Side-chain choices in a minibinder against a four helix bundle protein

A phenylalanine stands out as the only aromatic residue in the binding site on our target, a four helix bundle protein from Bacteroidota. The rest of the site mixes aliphatic side chains with lysines, a glutamate and small polar residues. The binder is a 91-residue helical minibinder. All structures and binding effects here are predicted by computation, and none is measured.

Target sequence: MAYKEKNNVVVDKSFYFGCDIVNFCKELKQNHDFEIARQLIRSGTSIGANIRESQRGVSTKDFKNKLGIALKEADETLYWLDIIEETTMEVPNNLKAKCEELIKLLVTIIKNS

Starting binder sequence: GITLDEAVERAVKGGRSYAEDLIEFDPDADEEEDEEKVEASIDWVMAEILVSVSNAYDDAGETLSDKNLEEADKRAKKAAAKIVAEVKAAQ

Computed backbone of the complex, before any changes:
Amino acid sequence: MAYKEKNNVVVDKSFYFGCDIVNFCKELKQNHDFEIARQLIRSGTSIGANIRESQRGVSTKDFKNKLGIALKEADETLYWLDIIEETTMEVPNNLKAKCEELIKLLVTIIKNS
Amino acid sequence: GITLDEAVERAVKGGRSYAEDLIEFDPDADEEEDEEKVEASIDWVMAEILVSVSNAYDDAGETLSDKNLEEADKRAKKAAAKIVAEVKAAQ
Repeated sequence: MAYKEKNNVVVDKSFYFGCDIVNFCKELKQNHDFEIARQLIRSGTSIGANIRESQRGVSTKDFKNKLGIALKEADETLYWLDIIEETTMEVPNNLKAKCEELIKLLVTIIKNS
Repeated sequence: GITLDEAVERAVKGGRSYAEDLIEFDPDADEEEDEEKVEASIDWVMAEILVSVSNAYDDAGETLSDKNLEEADKRAKKAAAKIVAEVKAAQ
């Protein structure tokens, strides 16, 4: 398997969150909310993509820069989830809670420089 | 339930396993390359430990408070530095 899950829980946690976002967006697409689904998919899956990229960096600066981008994407994801809940459909409580947890973890990790 | 000590102890064991399996130091690296790799590796192991603590609380059905998160973070930094030094010495 190309995805190596054994020894990288931060990558795993963000990857499976991205999967949860994609699955939720199937409901948005069934409801014909294509444009907001596109925004949510982009931001929600970018979190893990940037965390995975941070593993390839050889410097603390690059590591924290990639995590900073991941944090920005997590904030944007929560924003879209809030908009969807206000305007469109109920958002699963665990999805928002997982996003908020990622934000807290990323803030804490980045702050430790 | 779970205690912070239990969560951190478990997470540190997992972080050590992660470092042993996935972190490799280039024997041909110059001093600057080596130091940068060490610093980056500490950041990664620290992040691994911290997220593992969060997962342990999730698995126990408990909330990781901000106070406990802050304390876990301090312990993760110390453990990560030690782990990376030991892994590097073993290679």

Helix 2 of the binder supplies most of the starting interface. Its Trp44 lies against target Phe63, its Val51 meets target Val9, Val10 and Lys13, and its Asp58 pairs with that lysine. Helix 3 runs beside target Lys104, Thr108 and Asn112, while helix 1 reaches the target loop holding Asn7 and Asn8. Each step alters the incumbent, the best design so far, and is judged against it. Substitutions always belong to the binder.

Step 1. D73G, in helix 3, brings a large predicted gain. Binder Asp73 rests on target Thr108 and hydrogen bonds to target Asn112, whereas glycine only grazes them. Binder Lys77 now bonds to the backbone of target Asn112 and binder Met46 reaches target Ile109, although binder Trp44 leaves target Val10. Glycine usually destabilizes a helix, so the inference is that the aspartate obstructs a better fit. This design becomes the incumbent.

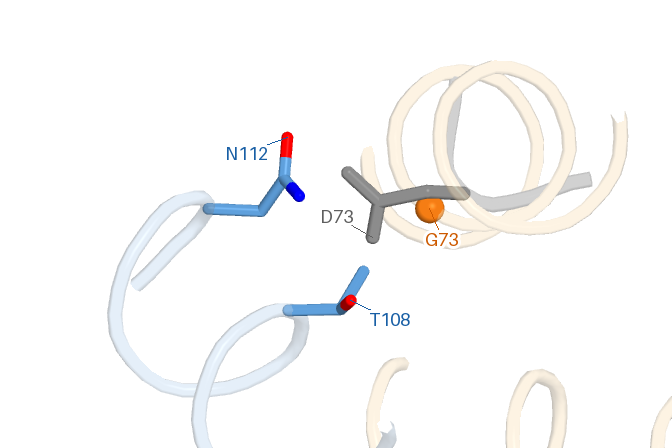
D73G beside target Thr108 and Asn112, with the old side chain in gray, the new residue in orange and target residues in blue. Here and below, any dashes link polar atoms that lie close in one sampled model; the description keeps to bonds found in a majority of the models.

Step 2. With E36L in helix 2 and D66W in helix 3, the design is expected to be a weaker binder. Either residue at position 36 only skims target Val58 and Ser59. Binder Trp66 trades a salt bridge with target Lys104 for packing against that lysine and target Val107. The missing charge pair is a plausible cause, though the substitutions are not tested separately. Neither is kept.

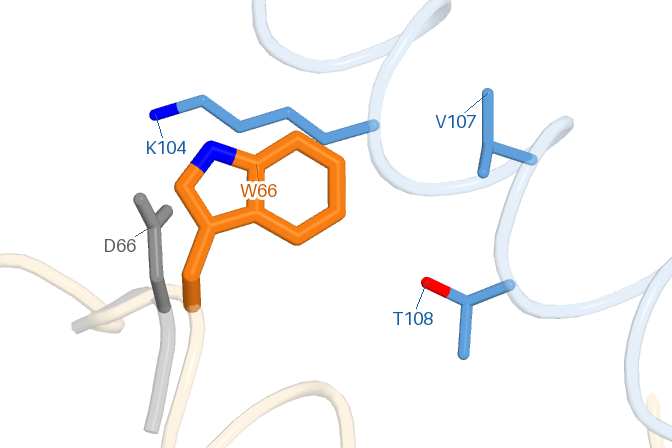
D66W with target Lys104, Val107 and Thr108.

Step 3. Y18F, in helix 1, leaves predicted binding about the same. Removing the hydroxyl removes a hydrogen bond to target Gln55, while the ring still leans on target Asn7. That bond appears to be worth little, perhaps because water can satisfy the same groups. The incumbent keeps its tyrosine.

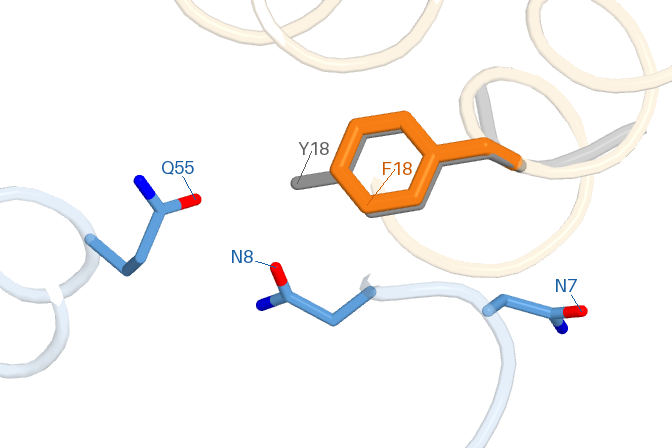
Y18F near target Asn7, Asn8 and Gln55.

Step 4. V51W, in helix 2, makes the design less likely to bind, by the model. The indole retains valine's partners, target Val9, Val10 and Lys13, and extends to target Ile51, Leu102, Leu105, Leu106 and Ile109. However, binder Leu50 comes off target Leu105, and binder Lys77 loses its packing against target Asn112. A longer reach need not mean a better fit, and the ring may crowd its neighbors. Valine stays.

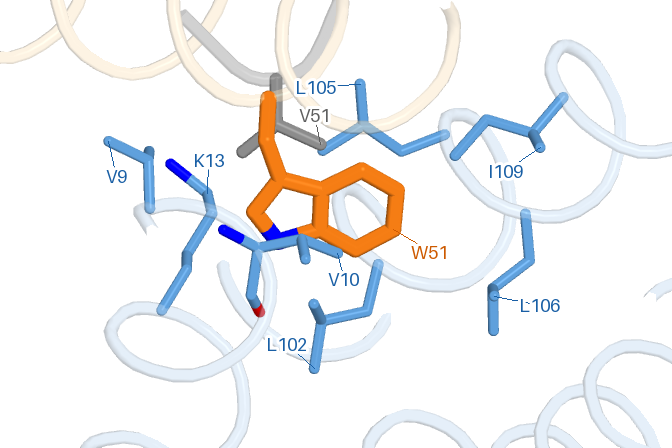
V51W among target Val9, Val10, Lys13, Leu102, Leu105, Leu106 and Ile109.

Step 5. K74V, in helix 3, produces no appreciable predicted change. Lysine and valine alike make only glancing contact with target Asn112, so there is little interaction to lose or to improve. The substitution is not carried forward.

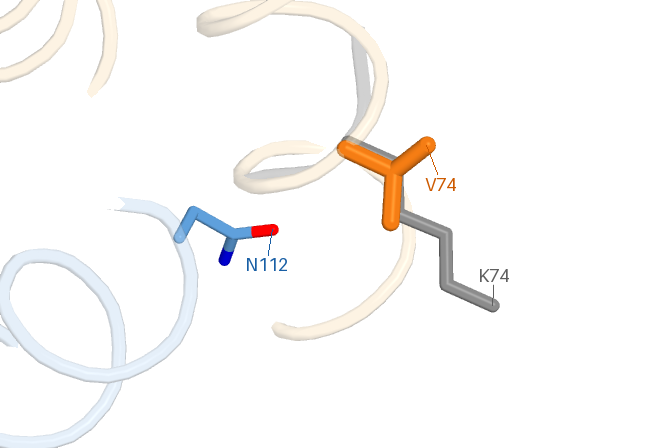
K74V next to target Asn112.

Step 6. V51E gives a predicted loss. Glutamate still lies against target Val9, Val10 and Lys13, and adds hydrogen bonds to the backbone of the latter two. Binder Leu50 again loses target Leu105, and binder Trp44 loses a bond to the backbone of target Ser54. The new bonds probably fail to repay the cost of stripping water from a carboxylate in largely nonpolar surroundings. The incumbent stands.

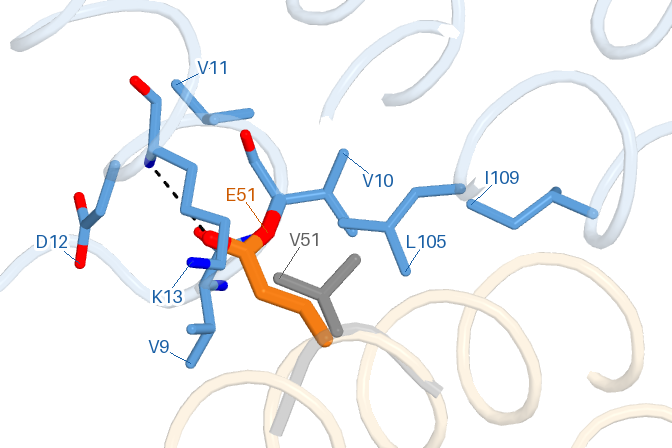
V51E with target residues Val9 through Lys13, Leu105 and Ile109.

Step 7. E48Q, in helix 2, gives a predicted gain. Binder Glu48 sits against target Asn8 and Val9 and hydrogen bonds to the backbone of the valine. Glutamine preserves the backbone bond and adds one to target Asn8. An amide can donate as well as accept hydrogen bonds, and is easier to bury than a charge, which may explain why it suits this spot. Gln48 joins Gly73 in the incumbent.

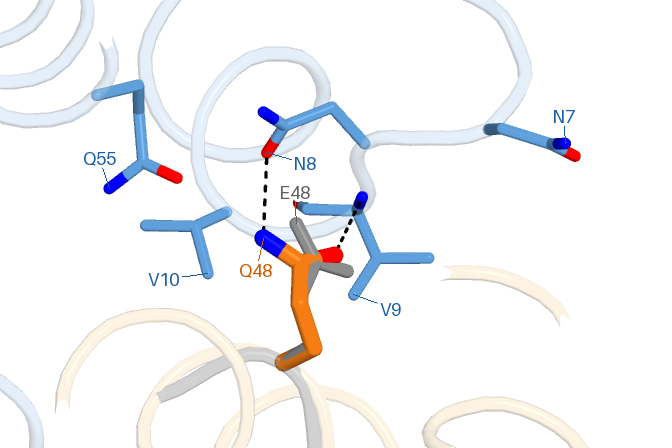
E48Q beside target Asn7, Asn8, Val9, Val10 and Gln55.

Step 8. Pairing D21S in helix 1 with V51L yields what is expected to be a weaker binder. Position 21 gives up only a faint touch on target Asn7. Binder Leu51, unlike valine, finds no stable partner, and binder Gln48 loses its bond to the backbone of target Val9. Poorly fitting leucine is the likelier cause, but this pair cannot establish that. Both are dropped.

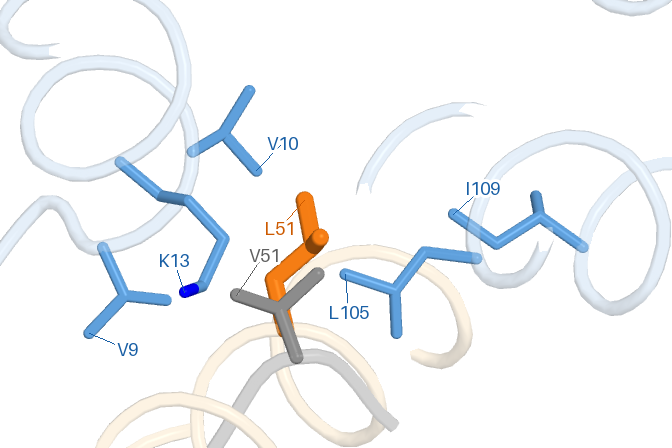
V51L with target Val9, Val10, Lys13, Leu105 and Ile109.

Step 9. After A40L, in helix 2, the design is about as likely to bind, by the model. Alanine rests against target Ser59, while leucine has no lasting contact. Elsewhere binder Trp44 picks up target Val10 and Val11, and binder Tyr18 exchanges its bond to target Gln55 for contact with target Asn8. These shifts may offset one another. Alanine is retained.

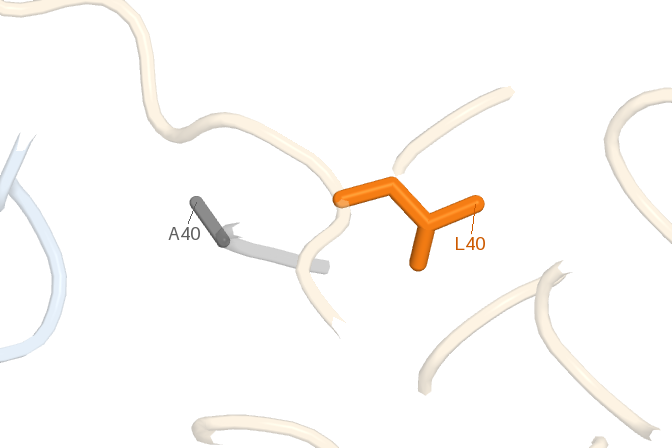
A40L, with the old binder laid onto the new pose and no target residue near enough to draw.

Step 10. Y18G and L22F, both in helix 1, are together neutral in the prediction. Glycine forfeits the tyrosine's bond to target Gln55, while binder Phe22 settles against target Lys6, where leucine only brushes target Asn7. Binder Trp44 gains a bond to target Gln55 but leaves target Phe63. The interface seems able to absorb this rearrangement. Neither substitution is kept.

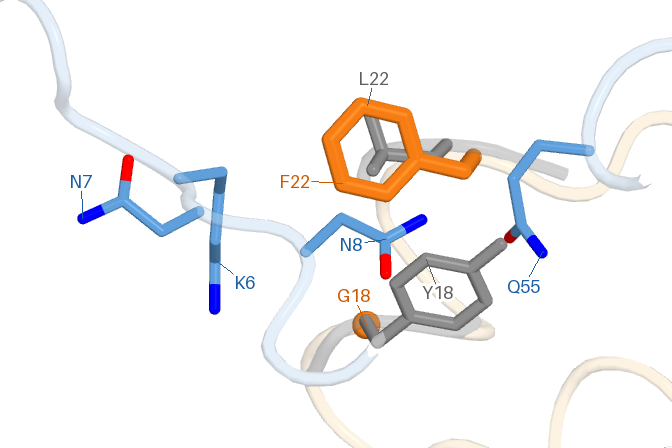
Y18G and L22F near target Lys6, Asn7, Asn8 and Gln55.

Step 11. L22N makes little difference to predicted binding. In place of leucine's slight touch on target Asn7, asparagine contacts target Glu5 and bonds to the backbone of target Lys6. Binder Tyr18 also bonds to that glutamate, while binder Leu50 loses target Leu105. Extra polar contacts at the rim apparently bring no net benefit, and the incumbent is unchanged.

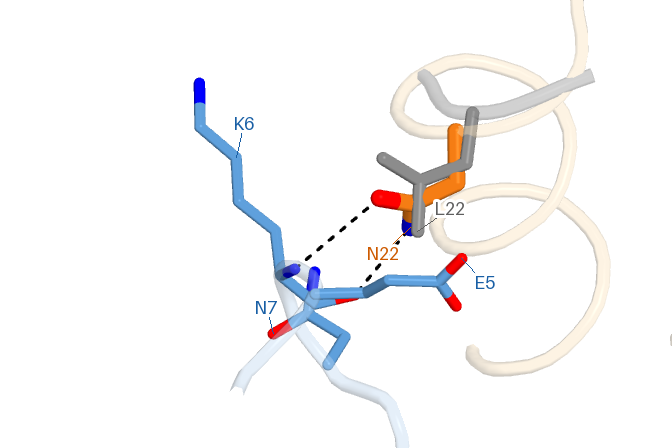
L22N alongside target Glu5, Lys6 and Asn7.

Step 12. Combining W44L and L50V in helix 2 is expected to make a stronger binder. Binder Trp44 touches target Gly57 and Phe63 in the incumbent, and leucine keeps the phenylalanine while meeting target Gln55. Binder Val50 holds target Thr108 and Ile109 but releases target Leu105. Binder Ala40 and Asp43 now pack against target Gly57 and Thr60 respectively, although binder Tyr18 loses its bond to target Gln55. Smaller side chains may let the helix seat more snugly, but neither can be credited alone. Both enter the incumbent.

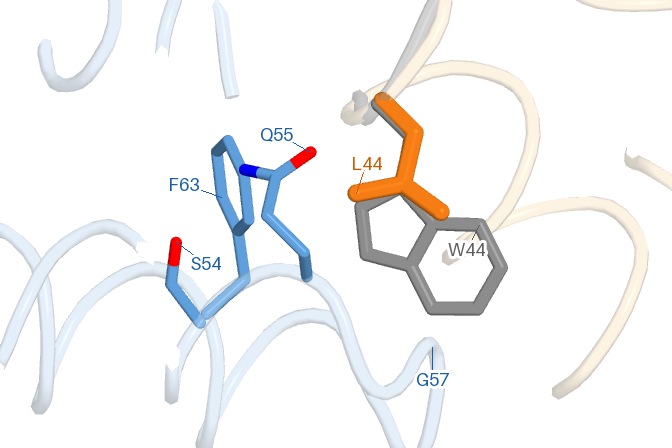
W44L with target Ser54, Gln55, Gly57 and Phe63.

Step 13. Predicted binding holds level with S54Q, in helix 2. Binder Ser54 hydrogen bonds to target Glu101 and touches target Leu105. Glutamine lies against both without the bond, so packing by the longer side chain may compensate for it. Serine remains.

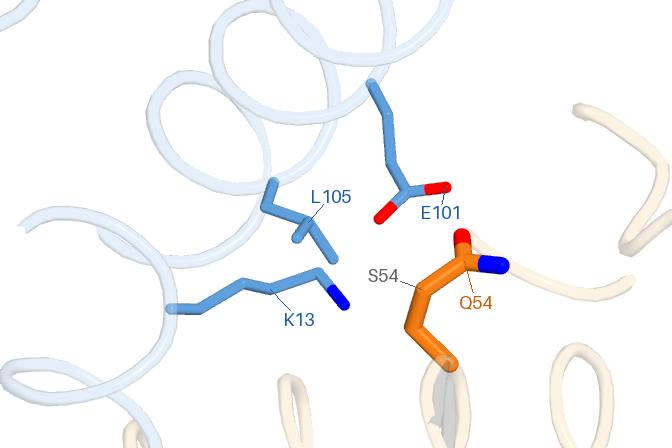
S54Q beside target Lys13, Glu101 and Leu105.

Step 14. N55V, in helix 2, brings neither a predicted gain nor a loss. The asparagine's hydrogen bond to target Lys13 disappears, and valine makes no consistent contact. The bond seems dispensable, possibly because binder Asp58 also engages that lysine. The incumbent carries on.

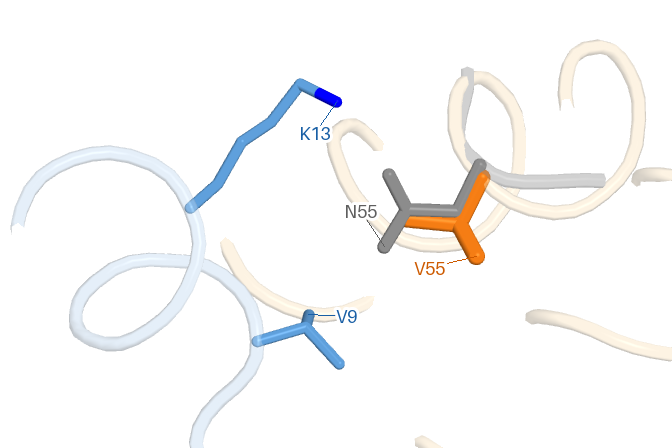
N55V near target Val9 and Lys13.

Step 15. Y18Q with M46L, in helices 1 and 2, leaves the prediction essentially where it is. Binder Tyr18 by now scarcely reaches the target, whereas glutamine bonds to the backbone of target Asn7. Position 46 keeps target Asn112 and swaps target Ile109 for Ser113. Binder Gln48 shifts its bond from target Asn8 to the backbone of target Asn7. This looks like an even exchange, and neither substitution is adopted.

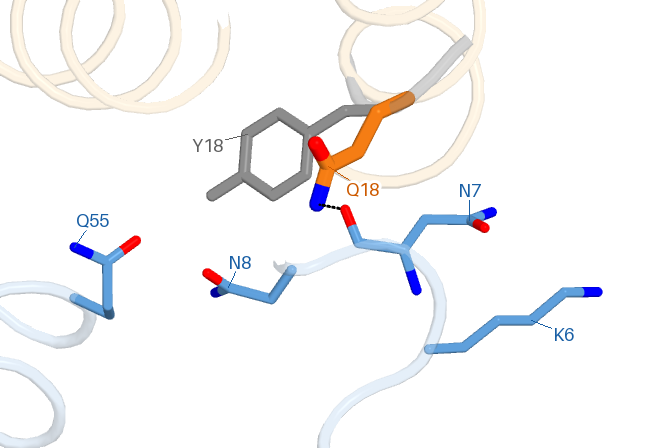
Y18Q with target Lys6, Asn7, Asn8 and Gln55.

Step 16. L44F and V51L together produce a predicted loss. Binder Phe44 has the same partners as leucine, target Gln55 and Phe63, but the packing that binder Ala40 and Asp43 gain in step 12 disappears. Binder Leu51 abandons target Val9, Val10 and Lys13 for target Ile109, and binder Gln48 loses its bond to target Asn8. Added bulk at either position could be unseating the helix. The incumbent stands.

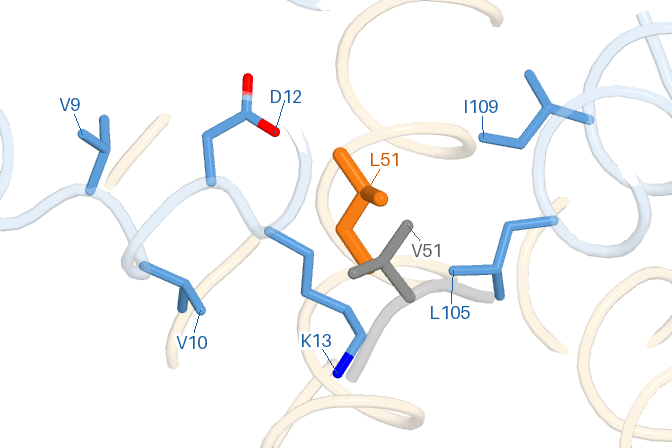
V51L among target Val9, Val10, Asp12, Lys13, Leu105 and Ile109.

Step 17. With D43L and N55D, both in helix 2, the design is expected to bind about equally well. Binder Leu43 keeps the aspartate's packing against target Thr60, Phe63 and Ser113 but cannot hydrogen bond to the threonine. Binder Asp55 turns the hydrogen bond with target Lys13 into a salt bridge. The effects may cancel, or both may be small. Neither substitution is kept.

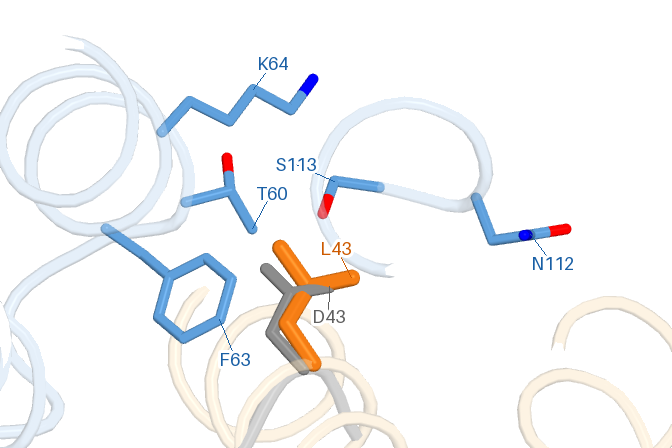
D43L beside target Thr60, Phe63, Lys64, Asn112 and Ser113.

Step 18. D21P plus S54M makes binding less likely, by the model. Proline loses a marginal contact with target Asn7 and, having no backbone NH, may disturb helix 1. Methionine lies against target Glu101 and Leu105 without serine's hydrogen bond, and binder Val50 shifts from target Ile109 to Leu105. Step 13 suggests that losing the bond alone is tolerable, but the cause here is unresolved. Both are discarded.

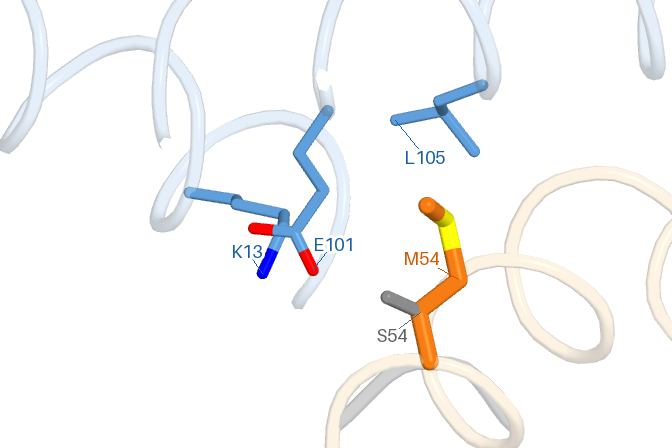
S54M with target Lys13, Glu101 and Leu105.

Step 19. L69P and K77H, both in helix 3, result in a predicted loss. Binder Leu69 covers target Lys104 and Thr108, while proline hardly reaches the threonine. Histidine still touches target Asn112 but lacks lysine's bond to its backbone. The salt bridge from binder Asp66 to target Lys104 also breaks, consistent with proline distorting the helix, although either substitution may contribute. The incumbent is retained.

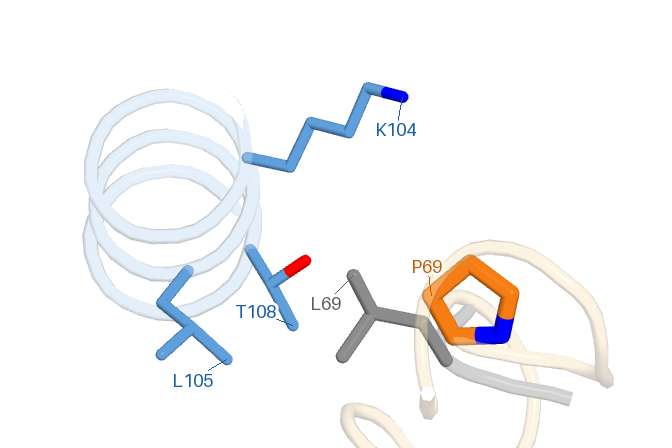
L69P near target Lys104, Leu105 and Thr108.

The best design overall is the incumbent from step 12, which carries W44L, E48Q, L50V and D73G. It shows a large predicted gain over the start, and its interface is modelled with confidence.

Final binder sequence: GITLDEAVERAVKGGRSYAEDLIEFDPDADEEEDEEKVEASIDLVMAQIVVSVSNAYDDAGETLSDKNLEEAGKRAKKAAAKIVAEVKAAQ

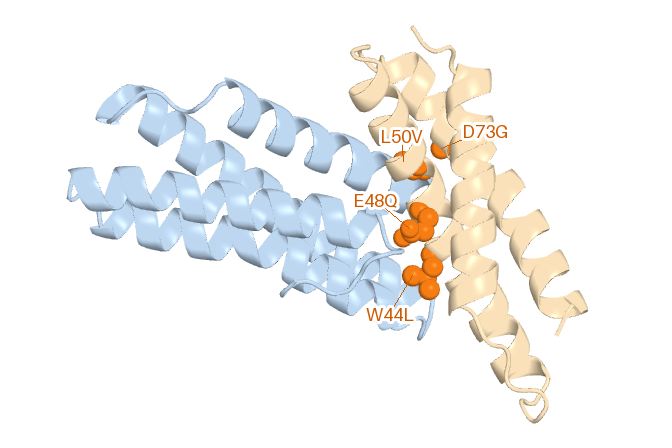
The whole final complex, with the target in pale blue, the binder in pale orange and the side chains that differ from the start as orange spheres.

The predictions favor an interface carried by compact nonpolar side chains on binder helix 2. The clearest preference is for Val51 against target Val9, Val10 and Lys13. Leu44 at target Phe63 and Val50 at target Thr108 and Ile109 are favored as a pair, with binder Ala40, Met46 and Ala47 completing the packing. Position 48 does better with a neutral amide than with an acid beside target Asn8.

On binder helix 3, the predictions favor glycine over aspartate at position 73, with Leu69 against target Thr108 and Lys77 bonding to the backbone of target Asn112. Binder Asp58, Asp66 and Glu70 pair with target Lys13, Lys104 and Lys111 respectively, though none is tested alone. Binder positions 18, 22, 40, 43, 46, 55 and 74 tolerate the substitutions tried. The predictions argue against bulk or charge at position 51 and, less certainly because the evidence comes from paired substitutions, against prolines within the helices or giving up the acid at position 66.